Designing an antibody Fv against an acylphosphatase

Target, acylphosphatase from Lactobacillales: MKHLSINVDGLVQGVGFRYSTLQVAVELGVTGTVRNELDGSVSIEAEAPQKELYIFLNRVKSSPSPFGKVRKLDYTFSDDLQHYKKFTVIG

Starting Fv, with heavy chain (HC) and light chain (LC) each numbered sequentially: VH: DVKLVESGGGLVKPGGSLKLSCAASGFTLSSYMMSWVRQTPEKRLEWVAIILQDADYKYYSDSVKGRFTISRDNAKNTLYLQMSSLKSEDTAMYYCTRSHGAAFDAIAMAYWGQGTSVTVSS VL: DIQMTQSPASLSASVGETVTITCRASGNVSIYLAWYQQKQGKSPQLLVYNTNNLADGVPSRFSGSGSGTQYSLKINSLQPEDFGSYYCQHLGTRQLTFGGGTKLEIK

Here is the predicted structure of the unmutated complex.
């Protein structure tokens, strides 16, 4: 089990990006959160085995929404688990 | 209050051109996905075109690609549809639509204008 | 290219009845499914977005459901103001296709 933090910049708010990310998370068994940031970016916290997290990360990089445009993506892995029970859109 | 007012419809012969306008008020046009949707005389709804918050991203239905151009003028807060090479099957009521917005993360067409009528006939 | 098959094409029902309208997609639309109501002589209005979220001001007697390729709009306790046409739309690709519509007539 690993923790993955992602910040996504681009055309990612108001384009179905967060709900598409939730669908990908459910498909892969990833728990965590996704939210809009005031600066127009989207922040994701994700927990799963490392193999599933790399699959998840690649799906986010390619934009899970047909209208999303990912221009920049920053990410960090850690062992500091929050122990999420499900994947939630939180804002 | 969100308001969308279409204009520029009319009667035109096949092969002709027409430019539709949609005057927007109560919001900043470039902050939303904006679309044109048409309703045929048979009452079918057909999506026509969409322009994203970044105006470099425009998408068209296959039935109008290469003939129609969606655009906007941010200073006038106005959306446009330039129609060329018009065919009888383009006869419809044309609606301007706006997405919900970032808070709802929805693509669906939350606001519609009253429409402007286009008739393509000999 | 995803086709939307909406059924029934027309429906008559009495006030107080419960009706269900369905849309079937030829491919997975990943819950990006909206429902619109159009009253005679008016523009369409959004009822439901992302499959099951009611738009502002829509009465709770309306509900949307579905996943994958099968989606439904249910109207409980039908009221006289509910007559008109209903359309589904998928928004899961860059071709934002509508269903053929359902005309709901009140007996």
């Amino acid at each position: 089990m690993k923790h993955l933090s992602i910040n996504v910049d681009g055309l990612v708010q108001g384009v179905g990006f967060r709900y598409s990310t939730l669908q990908v998370a459910v498909e892969l068994g990833v728990t965590g959160t996704v939210r809009n940031e005031l600066d127009g970016s989207v922040s994701i916290e994700a927990e799963a085995p490392q193999k599933e997290l790399y699959i998840f990360l690649n799906r986010v990089k390619s934009s899970p929404s047909p209208f999303g445009k990912v221009r920049k993506l920053d990410y960090t892995f850690s062992d500091d688990l929050q122990h999420y029970k499900k994947f939630t859109v939180i804002g | 209050d969100v308001k969308l007012v279409e204009s520029g419809g009319g009667l035109v012969k096949p092969g002709g051109s027409l430019k539709l306008s949609c005057a927007a008020s109560g919001f900043t046009l470039s902050s939303y996905m904006m679309s044109w949707v048409r309703q045929t005389p048979e009452k079918r709804l057909e999506w026509v075109a969409i322009i994203l918050q970044d105006a470099d991203y425009k998408y068209y239905s296959d039935s109008v690609k290469g003939r129609f151009t969606i655009s906007r003028d941010n200073a006038k807060n106005t959306l446009y549809l330039q129609m060329s090479s018009l065919k009888s099957e383009d006869t419809a009521m044309y609606y301007c639509t706006r997405s919900h917005g970032a808070a709802f993360d929805a693509i669906a067409m939350a606001y519609w204008g009253q429409g402007t009528s286009v008739t393509v006939s000999s | 290219d995803i086709q939307m098959t909406q059924s029934p094409a027309s429906l008559s029902a009495s006030v107080g009845e419960t009706v269900t309208i369905t849309c079937r997609a030829s491919g997975n639309v990943s819950i990006y499914l909206a429902w619109y109501q159009q009253k005679q002589g008016k523009s369409p209005q959004l009822l439901v977005y992302n499959t099951n979220n009611l738009a502002d001001g829509v009465p709770s007697r309306f509900s949307g459901s579905g996943s994958g390729t099968q989606y439904s709009l249910k109207i409980n306790s039908l009221q006289p103001e509910d007559f008109g046409s209903y359309y589904c739309q998928h928004l899961g690709t860059r071709q934002l296709t509508f269903g053929g519509g359902t005309k709901l007539e009140i007996k």

All structures and binding effects described here were predicted by computation, and none was measured.

1. HC A102K + LC Y32F was read as a probable gain in predicted affinity over the starting design. In CDR-H3, K102 kept alanine's contact with target Q13 and its backbone hydrogen bond to R18, but lost the bond to N36. In CDR-L1, F32 still rested against target S20, without tyrosine's hydrogen bonds to G16 and S20. These losses did not explain the gain. The candidate became the parent, the best design so far and the base for further substitutions.

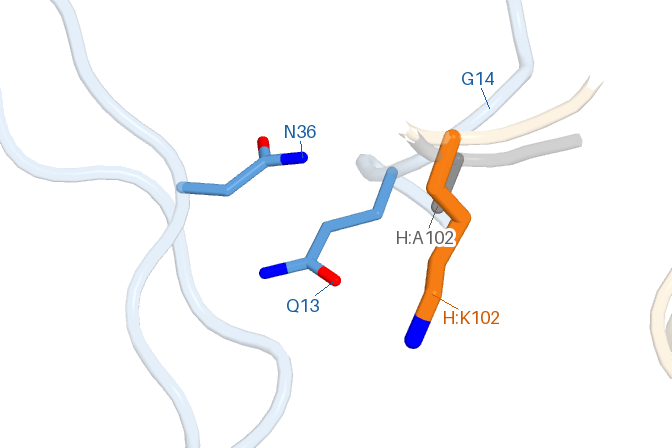
HC A102K near target Q13, G14 and N36, with the old side chain gray, the new one orange and target residues blue. The close-ups each come from a single predicted structure, whose polar contacts are dashed; the text follows the consensus of the predictions, so the two can differ.

2. HC Y59W + HC A103G loosened the predicted hold on the target, and the parent was kept. In CDR-H2, tryptophan preserved the contact with target F67 but not tyrosine's hydrogen bond to K69, and LC R94 also lost touch with F67. G103 made a backbone hydrogen bond to target R18, which alanine had only grazed, but this apparently did not compensate.

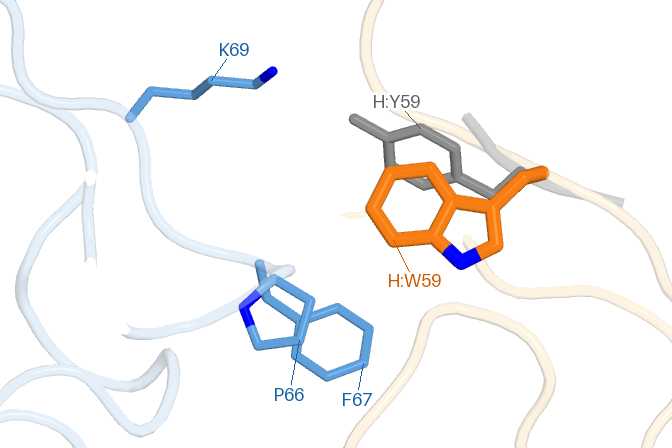
HC Y59W with target P66, F67 and K69.

3. With HC D105N + LC L96V, the modelled binder plausibly bound far worse than the parent, and it could not be placed reliably. In CDR-H3, D105 had hydrogen-bonded to the target backbone from G16 to Y19, where a loop enters a helix. Backbone NH groups at the start of a helix suit a negative charge, which asparagine lacks. Shortening LC L96 may also have weakened its contact with target F67.

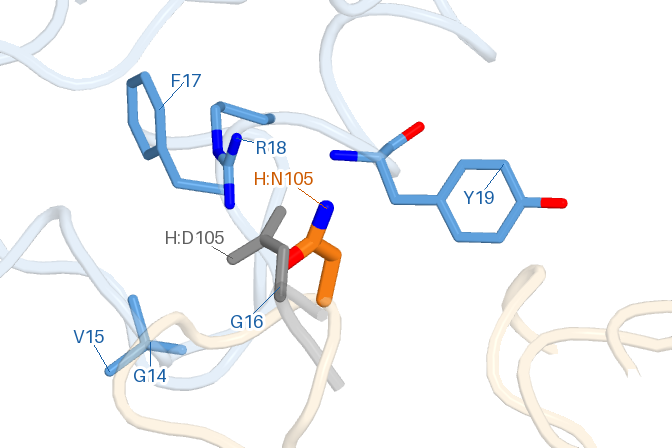
HC D105N, overlaid on the parent's pose, with target G14 to Y19.

4. HC Y59L + LC G92Q produced far looser predicted binding than the parent. Leucine reached target F67 but could not hydrogen-bond to K69, and LC R94 again left F67. In CDR-L3, Q92 only brushed target Q23 and P66, adding little to glycine's faint contact with P66.

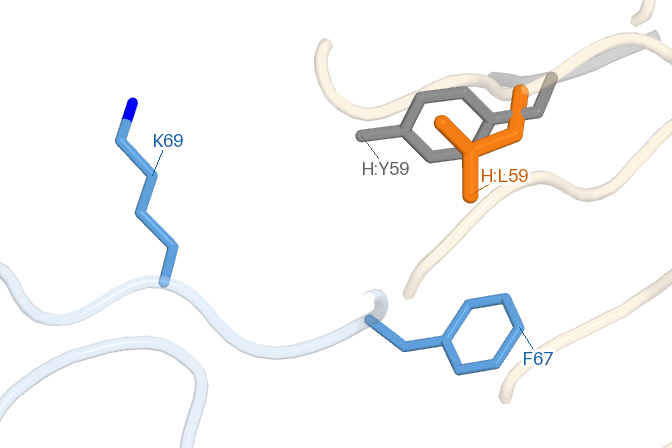
HC Y59L with target F67 and K69.

5. For HC L52P + HC D54H, binding was expected to be far weaker than the parent's. P52 kept leucine's contact with target L11 but lost F67, while H54 gave up the salt bridge to R71. HC Y59 also lost its bond to K69. Neighbors made new nonpolar contacts, but proline's constraint on CDR-H2 and the missing negative charge may have outweighed them.

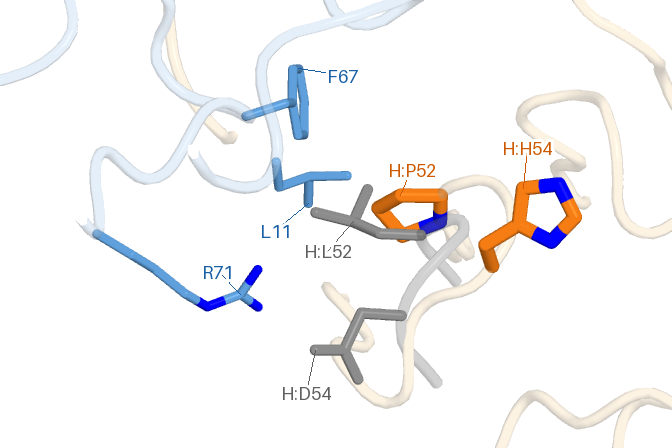
HC L52P + HC D54H with target L11, F67 and R71.

6. With HC Y57N + HC D105S, the modelled association seemed to deteriorate sharply, leaving no dependable pose. Asparagine replaced a ring that had lain against target K69. Serine, short and neutral, was probably a poor stand-in for aspartate at the start of the target helix.

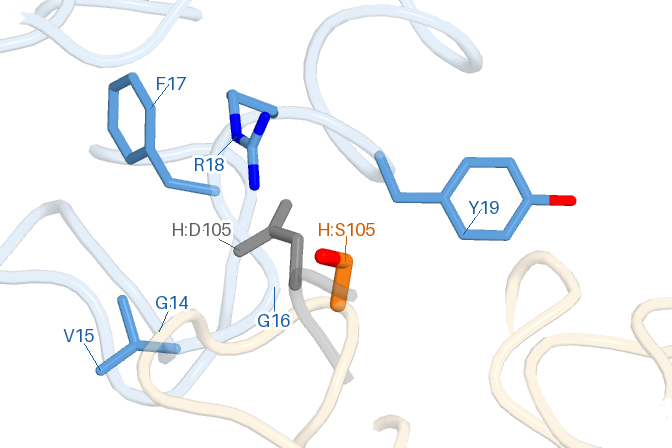
HC D105S, overlaid on the parent's pose, with target G14 to Y19.

7. HC M33Q + LC N50Q came out as a probable large loss in predicted affinity. In CDR-H1, M33 had packed against target V15 and F67, whereas glutamine hydrogen-bonded to the G14 backbone. In CDR-L2, Q50 made fuller contact with target Y19 than asparagine had. Uncovering the hydrophobic patch likely cost more than these contacts returned.

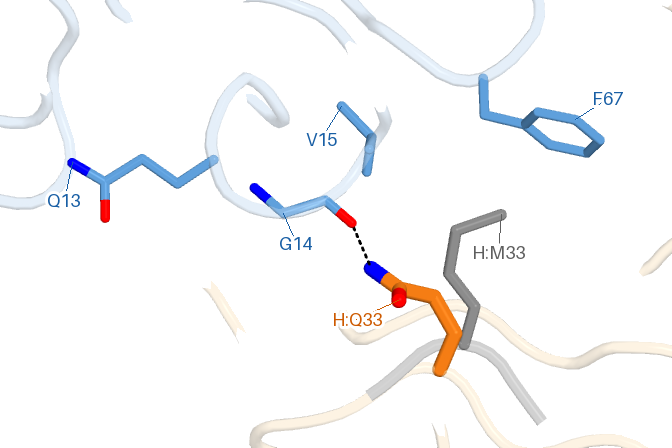
HC M33Q with target Q13, G14, V15 and F67.

8. HC D105E + LC G92S left the computed hold looser than the parent's. Glutamate kept the backbone bonds to target G16 and F17 and formed a salt bridge with R18, but lost the backbone bonds to R18 and Y19. S92 made no lasting contact, and LC L96 slipped off F67, although other contacts appeared nearby. Retaining the charge may have preserved the pose, with the longer side chain fitting less well.

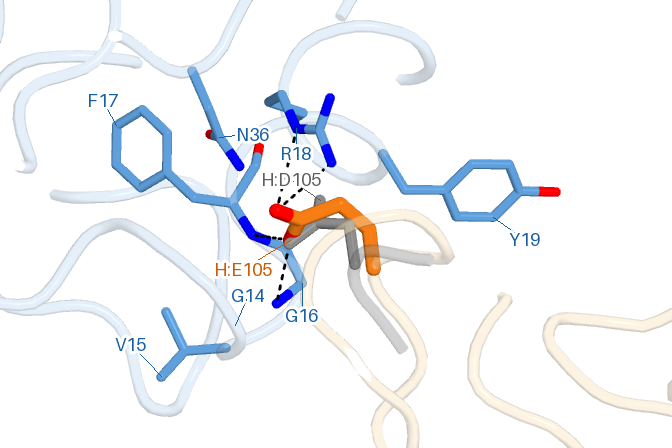
HC D105E with target G14 to Y19 and N36.

9. Carrying HC Y57D + HC D105Y, the binder plausibly bound far worse in the prediction, and its placement was uncertain. The ring beside target K69 was gone, and a bulky neutral residue replaced the aspartate that had gripped the target backbone. Crowding and lost charge were both possible causes.

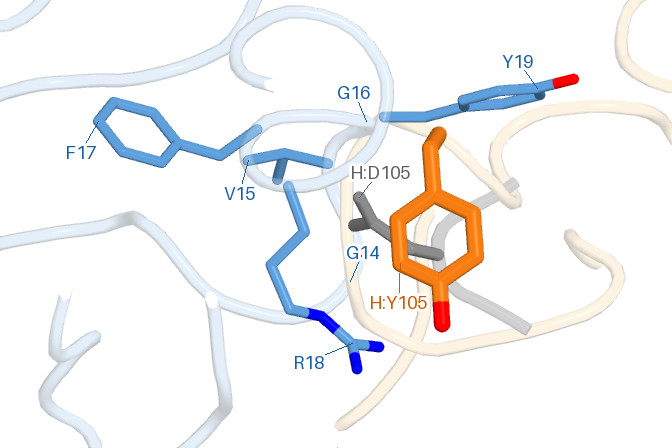
HC D105Y, overlaid on the parent's pose, with target G14 to Y19.

10. LC S30D + LC F32W gave looser predicted binding than the parent. S30 had only skimmed target Q23, while aspartate sat near target E27, where like charges would repel. W32 added contact with G16 to the existing one with S20, so repulsion was the more visible suspect, though the larger ring could not be cleared.

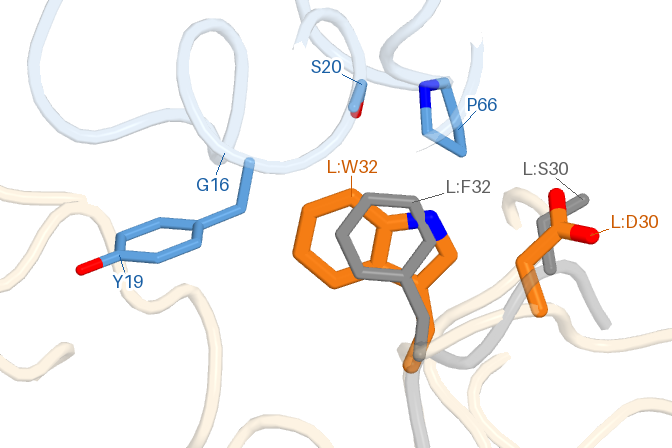
LC S30D + LC F32W with target G16, Y19, S20 and P66.

11. For HC Y59F + LC N53K, expected binding fell far below the parent's. Phenylalanine stayed against target F67 but lacked the hydroxyl that had bonded to K69, and HC D105 lost its bond to the Y19 backbone. Neither residue at LC 53 contacted the target steadily. This pointed to the hydroxyl, although an indirect effect of the added lysine remained possible.

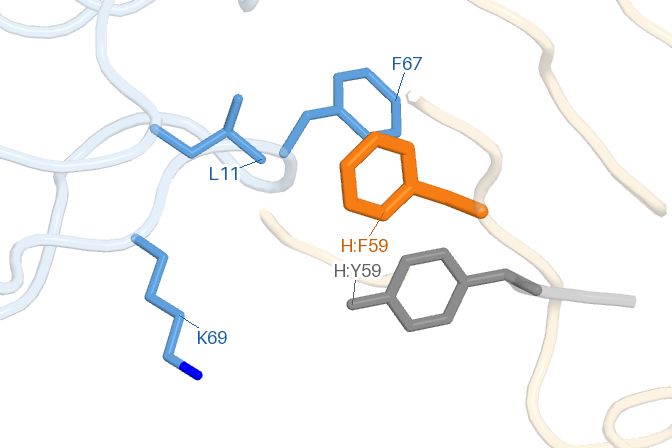
HC Y59F with target L11, F67 and K69.

12. With HC M33F + HC Q53K, the predicted association appeared to deteriorate greatly, and no trustworthy pose emerged. A rigid ring may not have fitted where flexible methionine met target V15 and F67. Lysine replaced a glutamine lying against L11 and brought positive charge toward an already basic surface.

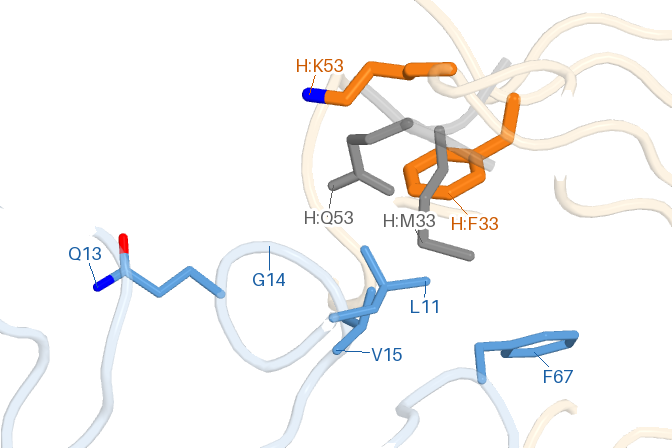
HC M33F + HC Q53K with target L11, Q13, G14, V15 and F67.

13. LC S30F + LC L96D was judged a probable large loss in computed affinity, with the binder's position unresolved. Phenylalanine added bulk where serine had hardly met the target. Aspartate put a charge where leucine had touched target F67, likely an expensive change beside a hydrophobic ring.

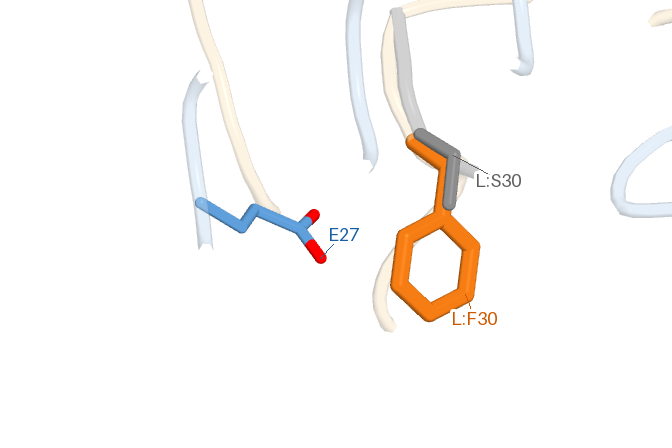
LC S30F, overlaid on the parent's pose, with target E27.

14. HC D54E + HC S99N tightened the predicted hold relative to the parent. E54 preserved the salt bridge to target R71. In CDR-H3, N99 hydrogen-bonded to the target G14 backbone, where serine had made no stable contact. HC Q53 also gained a bond to that backbone, and HC Y57 one to R71. This richer polar network may have accounted for the gain, and the candidate became the parent.

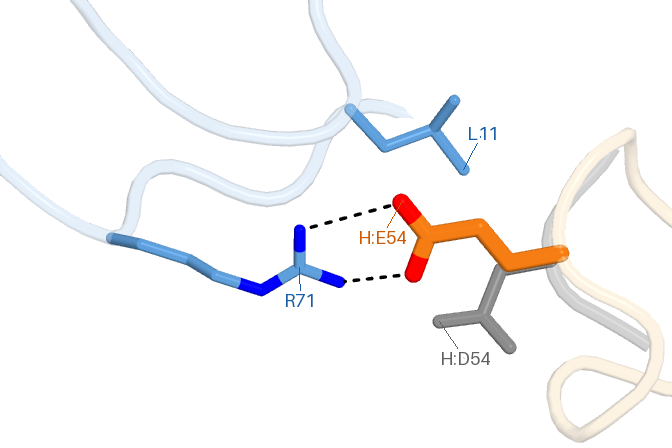
HC D54E with target L11 and R71.

15. With HC I107L + LC G92F, the modelled binder plausibly bound better than its new parent. In CDR-H3, L107 touched target V15, G16 and F67 as isoleucine had, and F92, like glycine, only grazed P66. Elsewhere, HC I50 reached F67 and LC F32 reached Q23, while HC D105 lost its bond to the Y19 backbone. A subtle repacking was the likeliest reading, and both substitutions were carried forward.

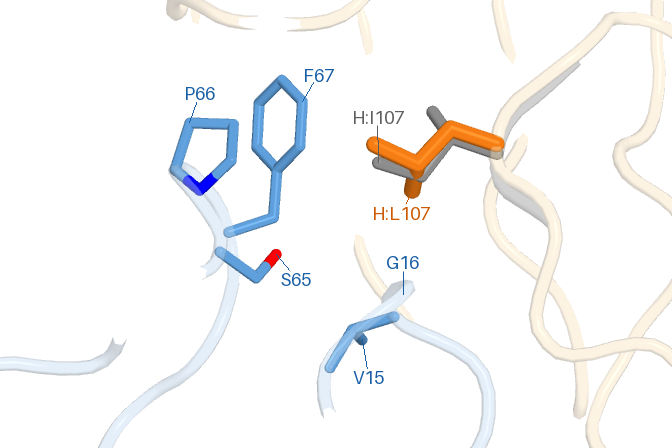
HC I107L with target V15, G16, S65, P66 and F67.

16. HC Y57D + HC Y59R resulted in far looser computed binding than the parent. D57 and HC E54 both formed salt bridges with target K69. However, the Y57 ring no longer covered L11 and K69, and R59 kept neither the F67 contact nor the hydrogen bond to K69. Charge pairing apparently could not replace the tyrosines.

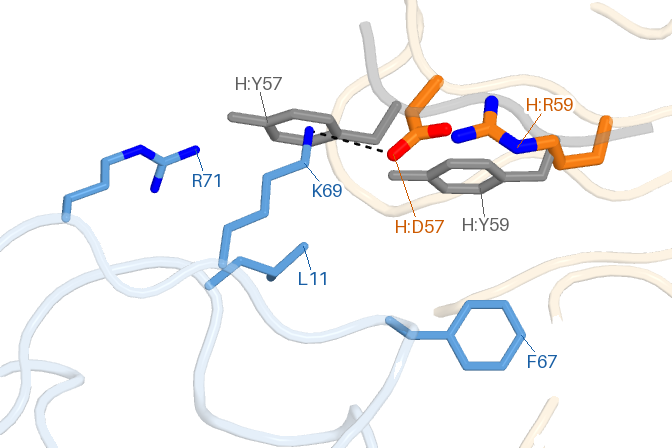
HC Y57D + HC Y59R with target L11, F67, K69 and R71.

17. For HC F104K + LC F32Y, binding was expected to be weaker than the parent's. K104 lost phenylalanine's marginal contact with target Y19. Y32 stayed against Y19 and S20 and restored a hydrogen bond to S20, but lost Q23. As in candidate 1, the design with phenylalanine here fared better, though neither comparison isolated that position.

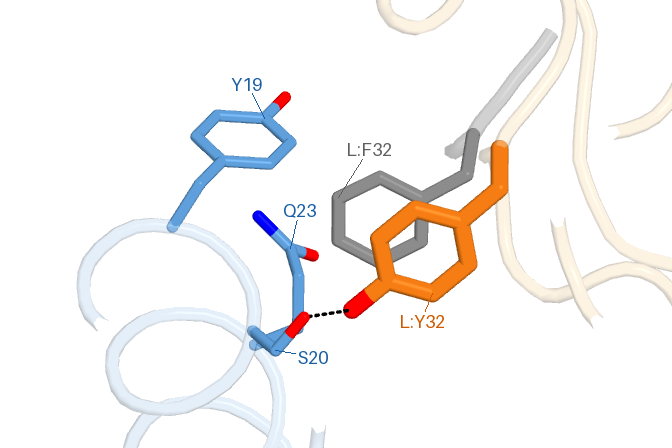
LC F32Y with target Y19, S20 and Q23.

The best design was candidate 15, predicted to bind far better than the start and with a confidently modelled interface. It carried HC D54E + S99N + A102K + I107L and LC Y32F + G92F. All arrived in pairs, so none earned individual credit.

Final sequences: VH: DVKLVESGGGLVKPGGSLKLSCAASGFTLSSYMMSWVRQTPEKRLEWVAIILQEADYKYYSDSVKGRFTISRDNAKNTLYLQMSSLKSEDTAMYYCTRNHGKAFDALAMAYWGQGTSVTVSS VL: DIQMTQSPASLSASVGETVTITCRASGNVSIFLAWYQQKQGKSPQLLVYNTNNLADGVPSRFSGSGSGTQYSLKINSLQPEDFGSYYCQHLFTRQLTFGGGTKLEIK

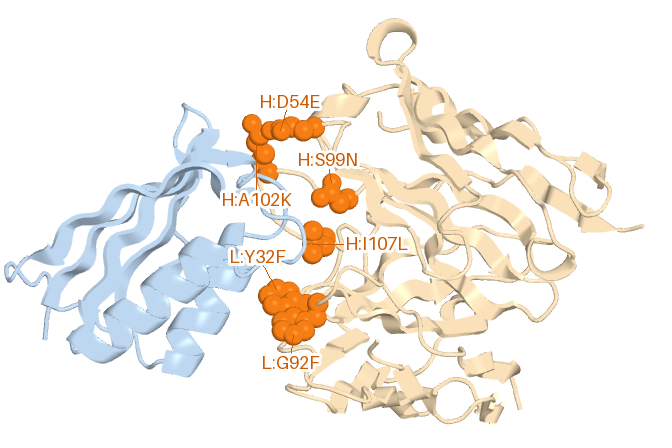
The final complex, with the target pale blue, the binder pale orange and side chains that differ from the start as orange spheres.

The predictions favored a short acidic side chain at HC 105, where aspartate bonded to the target backbone from G14 to R18 and paired with the R18 side chain. Around target V15 and F67 they favored nonpolar residues: methionine at HC 33, isoleucine at HC 50, and leucine at HC 52, HC 107 and LC 96. The target's L11, K69 and R71 were best met by tyrosines at HC 57 and 59, the latter bonding to K69, and an acid at HC 54. The best design also offered amides at HC 53 and 99 to the G14 backbone, and phenylalanine at LC 32 to the helix face of Y19, S20 and Q23.

With the caution that every substitution had a partner, the predictions argued against neutralizing or lengthening HC D105, replacing either CDR-H2 tyrosine at 57 or 59, putting polar residues against F67, and placing an acid near target E27. An added hydrogen bond or salt bridge did not rescue candidates that gave up these features.